# Substitutions in a minibinder against UPF0398 protein LBUL_0921

The target is UPF0398 protein LBUL_0921 from Lactobacillus delbrueckii subsp. bulgaricus.

Target sequence: MQRIWISGYRGYELGTFGDKDPKITVIKYAIKQCLTNLLEEGQLDWVITGANLGVEQWSAEVALELRQDYNLRLAVMLPYLDFGSRWSENNQLKLQNLKNQADFWSATSKGPYQGGRQFREYQQFMFQHTDRALLVYDPEYPGKSKYDYEMIEKYLEKRDDYQLDLVDYYDLEQAARDYEGNQREW

Starting minibinder sequence: SRRHEFFRAGLTPKRRAYIDAVTELLELMDSYDGNLEAQKEVFRQIVRLARAIVEKDPTGKVKEDMANVVIDNAEFLGVED

Structure prediction before any mutation:
Amino acid sequence: MQRIWISGYRGYELGTFGDKDPKITVIKYAIKQCLTNLLEEGQLDWVITGANLGVEQWSAEVALELRQDYNLRLAVMLPYLDFGSRWSENNQLKLQNLKNQADFWSATSKGPYQGGRQFREYQQFMFQHTDRALLVYDPEYPGKSKYDYEMIEKYLEKRDDYQLDLVDYYDLEQAARDYEGNQREW
Amino acid sequence: SRRHEFFRAGLTPKRRAYIDAVTELLELMDSYDGNLEAQKEVFRQIVRLARAIVEKDPTGKVKEDMANVVIDNAEFLGVED
């Protein structure tokens, strides 16, 4: 049983606007390549991700696409039960649609938002219930996922069976070139 | 020097300007890690900037993006907006 925790930048941290921003396509392509490699090697059974707007939701979408062709399952975890309740109606609908399509969803705190402790409890849960992490994150350009990155880095010294992989801006640039090459082979 | 070319790709000059301004304040807020009162003060500046951006460009996409910035950071800091 191999479970990957995927996290990364919020959409606004990447300057994305709307669902048709070409950066989203490249980011999802990069995630899909990483996951496909693991699936082809028989080394991935679950994608476990949060539901923040950005990398987490895009990763969930990629997992749902790959689930059509591979024995892959998706878990969506929320830090508290009313997560997303302040979002626009459109974004709340997107979240509900992800919950409906996921193989599993739950909240690590069974109550409403109460504060930053709920995020730390969520982060611990995600690390403890996965075997590896993929972060779409570049340490030279910190964002909200800095705390995921720093916690994982700290604990890697004590857990040699856990692997952290990064998709940083250099990797995203390479993915953009690879994606363009595949579109133009005709 | 602050962001890789990928981050800026596909942005008009107008969107680059306000995304850069929001990003600078977010980085400033993060620089006060461990000082919640300083972070809250920077967050208030982020809220004012977000409102000013929407006032100049009140399209639905800009409104939604600025709301997402404010909501996400308010919840991250544990504050009201």
């Amino acid at each position: 049983m191999q479970r990957i925790w995927i996290s990364g930048y919020r959409g606004y941290e990447l300057g994305t606007f709307g669902d048709k921003d070409p950066k989203i396509t490249v980011i999802k392509y990069a995630i899909k390549q990483c996951l496909t490699n693991l699936l082809e090697e028989g080394q991935l059974d679950w994608v476990i991700t949060g539901a923040n707007l950005g990398v987490e939701q895009w990763s969930a979408e990629v997992a749902l696409e790959l689930r059509q062709d591979y024995n892959l399952r998706l878990a969506v975890m929320l830090p508290y039960l009313d997560f997303g309740s302040r979002w626009s109606e459109n974004n709340q609908l997107k979240l509900q649609n992800l919950k409906n399509q996921a193989d599993f969803w739950s909240a690590t705190s069974k109550g409403p938002y109460q504060g930053g402790r709920q995020f730390r409890e969520y982060q611990q849960f995600m690390f403890q219930h996965t075997d590896r992490a993929l972060l779409v994150y570049d340490p030279e350009y910190p964002g909200k996922s800095k705390y995921d990155y720093e916690m994982i880095e700290k604990y890697l010294e004590k857990r040699d069976d856990y692997q952290l992989d990064l998709v940083d801006y250099y990797d995203l640039e390479q993915a953009a070139r690879d994606y363009e090459g595949n579109q133009r082979e005709w | 020097s602050r962001r890789h070319e990928f981050f800026r790709a596909g942005l008009t000059p107008k969107r680059r300007a306000y995304i850069d301004a929001v990003t600078e304040l977010l980085e400033l807020m993060d620089s006060y890690d461990g000082n919640l009162e300083a972070q809250k003060e920077v967050f208030r500046q982020i809220v004012r900037l977000a409102r000013a951006i929407v006032e100049k460009d009140p399209t639905g996409k800009v409104k939604e993006d600025m709301a997402n910035v404010v909501i996400d950071n308010a919840e991250f800091l544990g504050v009201e907006d």

All structures and binding outcomes described here come from computation, not from measurement.

## 1. F7A

The first mutant shortens Phe7, in the binder's N-terminal loop, whose ring rests against target Glu13, Leu14 and Tyr169. For the F7A variant, predicted affinity for the target rises relative to the starting design.

Of these partners Ala7 keeps only Leu14, and binder Glu75 loses its packing on target Tyr113. The contacts do not explain the gain, although a smaller side chain may let the loop settle more easily. This mutant becomes the working design.

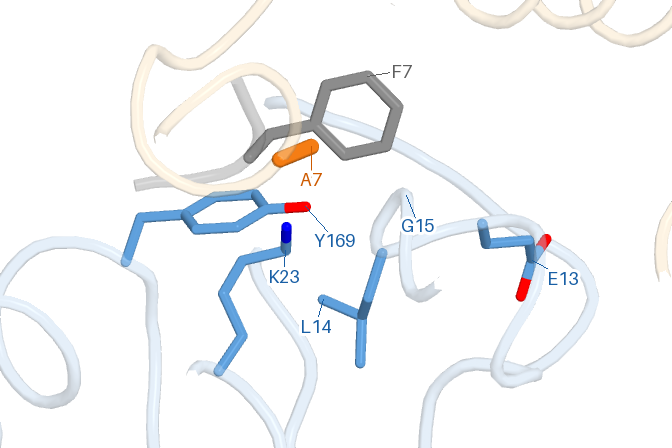
F7A with target Glu13, Leu14, Gly15, Lys23 and Tyr169, showing the old side chain in gray, the new one in orange and target residues in blue. Throughout, dashed lines are the polar contacts of just the one model drawn; the description keeps to bonds found in a majority of the models.

## 2. N68I and D72W

Both substitutions lie in binder helix 3. Asn68 touches target Leu53 and hydrogen-bonds to target Asn91, while Asp72 forms a salt bridge with target Arg10 and a hydrogen bond with target Tyr12. Predicted binding under N68I and D72W is severely impaired.

The binder can no longer be placed reliably on the target. A bulky, neutral indole cannot replace a carboxylate's charge pairing, which makes D72W a plausible cause, but this mutant does not separate the two substitutions. Neither is kept.

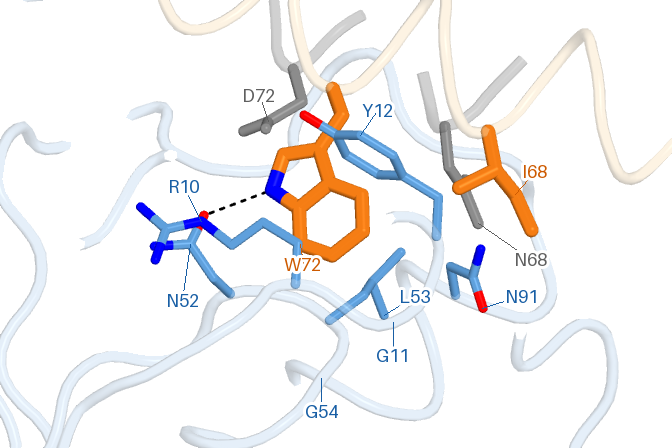
N68I and D72W, with target residues including Arg10, Tyr12, Leu53 and Asn91.

## 3. H4M and A7W

In the binder's N-terminal loop, His4 lies against target Tyr141 and Tyr169, and Ala7 against target Leu14. Carrying H4M and A7W, the binder forms a modelled interaction weaker than that of the working design.

Met4 finds no lasting partner. Trp7 packs against target Glu13, Leu14, Gly15 and Tyr169 and adds hydrogen bonds, so a residue can gain contacts while the design worsens. A cost of bulk at position 7 would agree with F7A, though H4M may contribute. The pair is dropped.

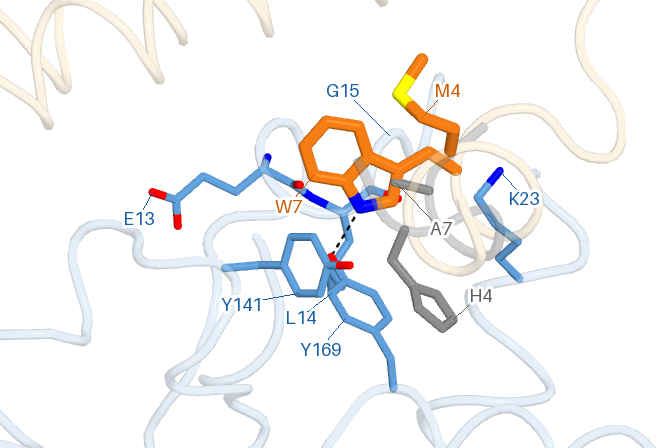
H4M and A7W, with target Glu13, Leu14, Gly15, Lys23, Tyr141 and Tyr169.

## 4. D72K

This substitution reverses the charge of binder Asp72, the helix 3 partner of target Arg10 and Tyr12. In the D72K variant, the bond with the target is predicted to be far weaker than in the working design.

No trustworthy bound arrangement emerges. Lysine would bring a positive charge to the target arginine and forfeit the salt bridge. Loss of the carboxylate could account for both this result and the tryptophan mutant, and Asp72 stays.

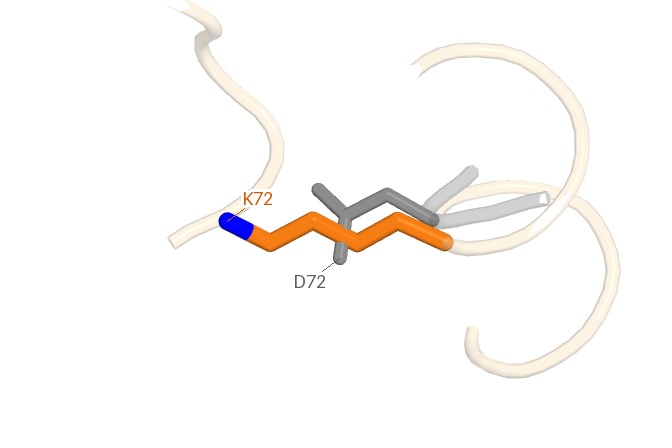
D72K, with the old binder superimposed on the new pose.

## 5. N68L

Here binder Asn68, which contacts target Leu53 and Asn91 from helix 3, is replaced alone. For the N68L variant, computed affinity stays about level with the working design.

Leu68 gives up the hydrogen bond and nestles against target Tyr12, Leu53 and Trp87, while binder Ile71 loses its own contact with that tryptophan. The added hydrophobic packing may simply offset the losses. The working design keeps Asn68.

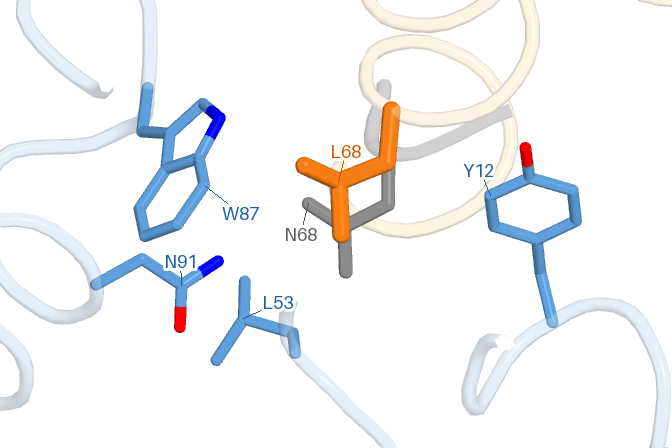
N68L, with target Tyr12, Leu53, Trp87 and Asn91.

## 6. D33K

Asp33 sits in a binder loop and leans on target Tyr147. Modelled binding under D33K is greatly impaired.

The resulting pose is too uncertain for its contacts to be read. Target Lys144 and Lys146 lie in the same stretch as Tyr147, so repulsion of the incoming lysine is a reasonable inference. Asp33 is retained.

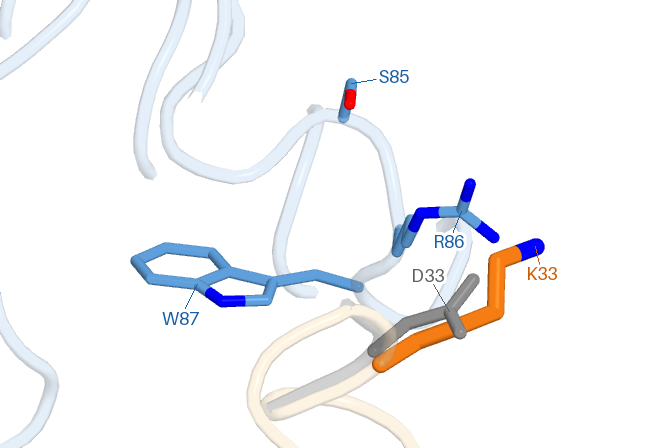
D33K, with the old binder overlaid on the new pose and target Ser85, Arg86 and Trp87 drawn.

## 7. V42I

Val42, in binder helix 2, makes no consistent contact with the target. Carrying V42I, the binder forms a predicted interaction that roughly matches that of the working design.

Ile42 likewise stays out of the interface, although some contacts shift at the binder's N terminus. One extra methylene away from the target probably matters little, and the substitution is not adopted.

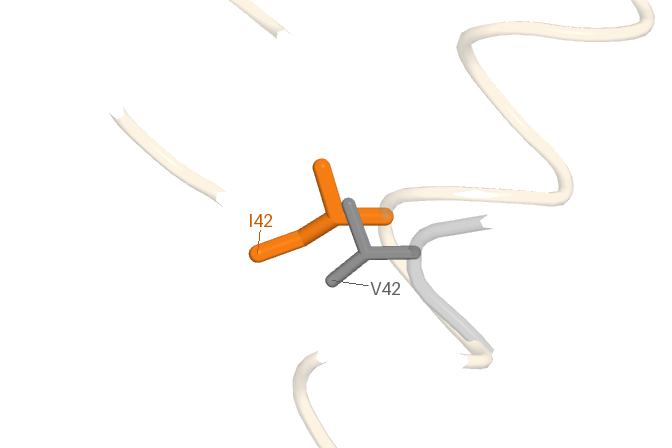
Close-up of the binder's V42I substitution.

## 8. R2V and V69F

Binder Arg2, in the N-terminal loop, only grazes target Tyr141, whereas Val69 in helix 3 packs against target Tyr12. In the variant with R2V and V69F, the computed bond with the target is much weaker than in the working design.

Val2 meets target Tyr169 and Glu173, and Phe69 still touches target Tyr12. However, binder Asp72 loses its packing on target Arg10, and binder Ala9 its backbone hydrogen bond to target Lys23. The larger ring may crowd the Asp72 site, or Val2 may pull the loop out of place. Both substitutions are discarded.

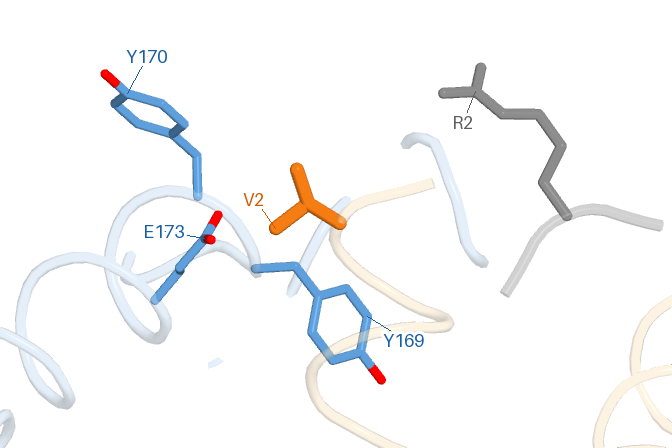
R2V, with the old binder laid over the new pose and target Tyr169, Tyr170 and Glu173 drawn.

## 9. F6I and D81S

Binder Phe6 reaches from the N-terminal loop into a largely hydrophobic site formed by target Leu14, Lys23, Val26, Ile27, Tyr169 and Leu172. At the binder's other end, Asp81 forms a salt bridge with target Arg86. For the variant with F6I and D81S, predicted affinity falls sharply relative to the working design.

No dependable model of the complex results. A shorter, branched isoleucine may fail to fill the space the ring occupied, though its effect cannot be separated from removal of the salt bridge. Neither substitution is carried forward.

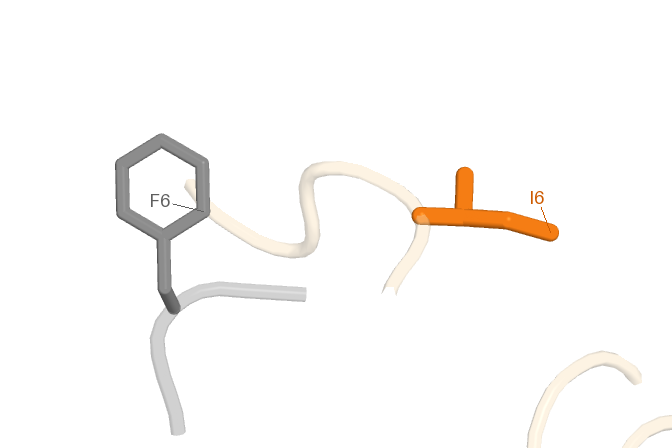
F6I, with the old binder superimposed on the new pose.

## 10. H4I

Binder His4, the loop residue beside target Tyr141 and Tyr169, now changes alone. Predicted binding under H4I is essentially preserved.

Like methionine before it, Ile4 makes no persistent contact with the target. The histidine's contacts therefore seem dispensable, which points toward A7W as the liability in the third mutant without proving it. His4 remains in the working design.

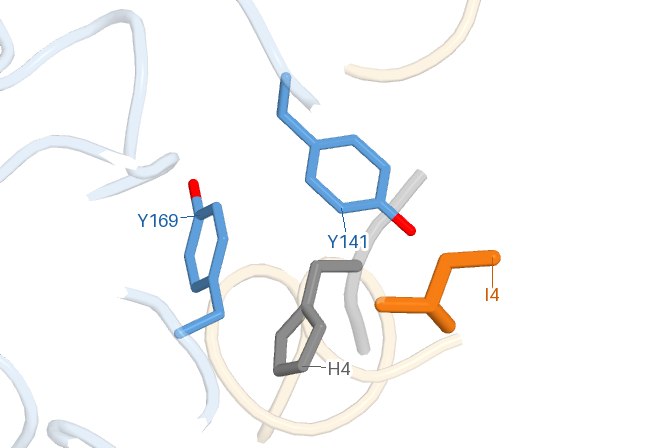
H4I, with target Tyr141 and Tyr169.

## 11. R3N and R15Q

Binder Arg3, in the N-terminal loop, brushes target Tyr141, and Arg15 in helix 1 rests on target Phe17. Carrying R3N and R15Q, the binder forms an interaction expected to be stronger than that of the working design.

Asn3 lightly touches target Glu13 and Tyr141, and Gln15 keeps the packing on target Phe17. Such similar contacts leave the gain unexplained. Removing positive charge or long, flexible side chains may help, but neither substitution can be credited alone. Both enter the working design.

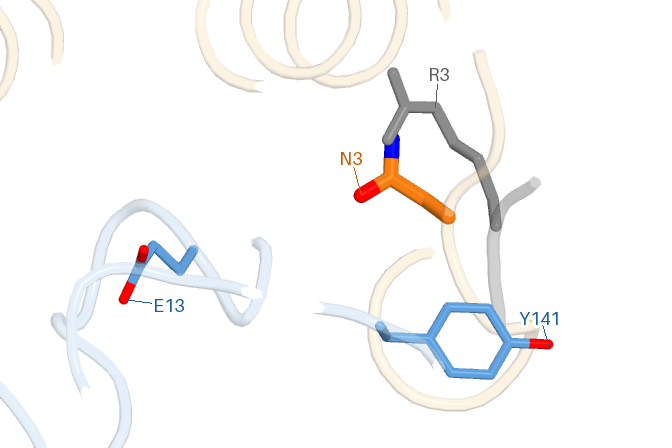
R3N, with target Glu13 and Tyr141.

## 12. N68D

In the updated working design, Asn68 of helix 3 makes only glancing contact with target Tyr12, Leu53 and Asn91. In the N68D variant, the modelled bond with the target is about as strong as in the working design.

Asp68 settles against target Leu53. Since amide, acidic and leucine side chains perform comparably here, the position appears permissive. Asn68 is again kept.

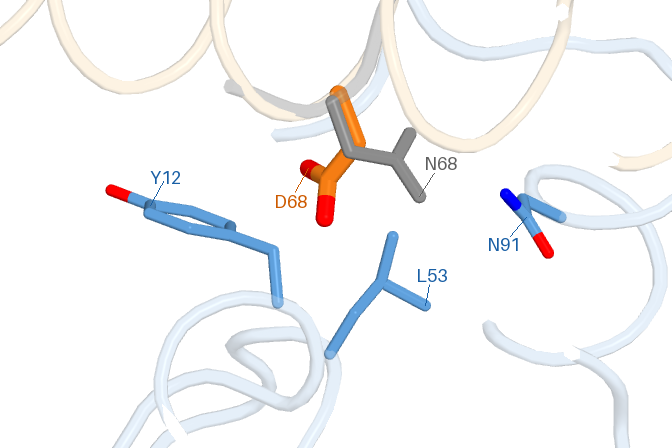
N68D, with target Tyr12, Leu53 and Asn91.

## 13. I19F

Ile19, in binder helix 1, contacts target Gly15 and Phe17. For the I19F variant, predicted affinity rises slightly relative to the working design.

Phe19 packs only on target Gly15, where the lack of a side chain may let a flat ring approach the backbone. Elsewhere, binder Asp33 gains a salt bridge to target Lys146 and a hydrogen bond to target Tyr147, but also nears the like charge of target Glu150. Either region could underlie the small gain, and I19F is carried forward.

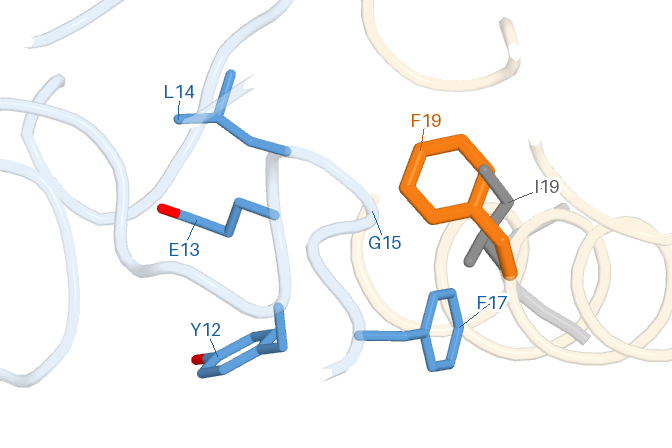
I19F, with target Tyr12, Glu13, Leu14, Gly15 and Phe17.

## 14. D65F and D81L

Binder Asp65, in helix 3, lies against target Phe17, and the C-terminal Asp81 pairs with target Arg86. Computed binding under D65F and D81L is improved.

Phe65 spans target Tyr12, Gly15 and Phe17, an aromatic patch that probably suits a ring better than a carboxylate, and binder Phe19 now reaches target Leu14. Leu81 scarcely contacts target Arg86, which instead hydrogen-bonds to the backbone of binder Val79. Neither substitution is tested alone, but the terminal salt bridge is dispensable in this setting, which casts suspicion on F6I in the ninth mutant. Both D65F and D81L are kept.

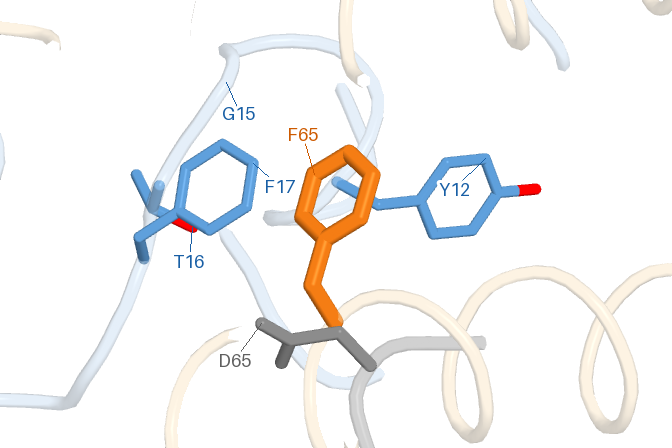
D65F, with target Tyr12, Gly15, Thr16 and Phe17.

## The final design and the target's preferences

The best design combines R3N, F7A, R15Q, I19F, D65F and D81L, and is predicted to bind far better than the starting design, with a confidently modelled interface.

Final sequence: SRNHEFARAGLTPKQRAYFDAVTELLELMDSYDGNLEAQKEVFRQIVRLARAIVEKDPTGKVKEFMANVVIDNAEFLGVEL

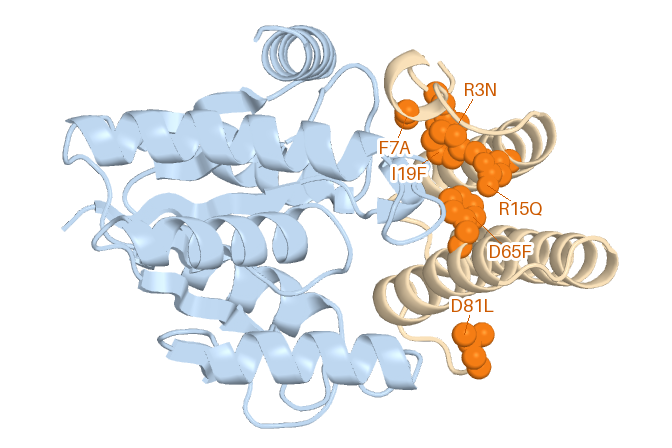
The whole final complex, with the target in pale blue, the binder in pale orange and side chains that differ from the start as orange spheres.

The predictions favor aspartate at binder position 72, facing target Arg10 and Tyr12, and at position 33, beside target Tyr147 and its neighboring lysines. Lysine at either position is heavily penalized. Binder Asn73 and Phe76 also contact this region, both reaching target Lys144, though neither is varied.

The favored designs keep binder Phe6 in the hydrophobic site around target Val26, Ile27 and Leu172. The best also covers the target stretch from Tyr12 to Phe17 with rings at binder positions 19 and 65, although the first brings only a slight gain and the second is tested only alongside D81L. Alanine is preferred to phenylalanine at binder position 7, and neutral amides at positions 3 and 15 are jointly preferred to arginines.

Binder positions 4, 42 and 68 tolerate the single substitutions tried, with no clear benefit. Isoleucine at 6, tryptophan at 7 and phenylalanine at 69 are best avoided, with the reservation that each is disfavored only as part of a pair.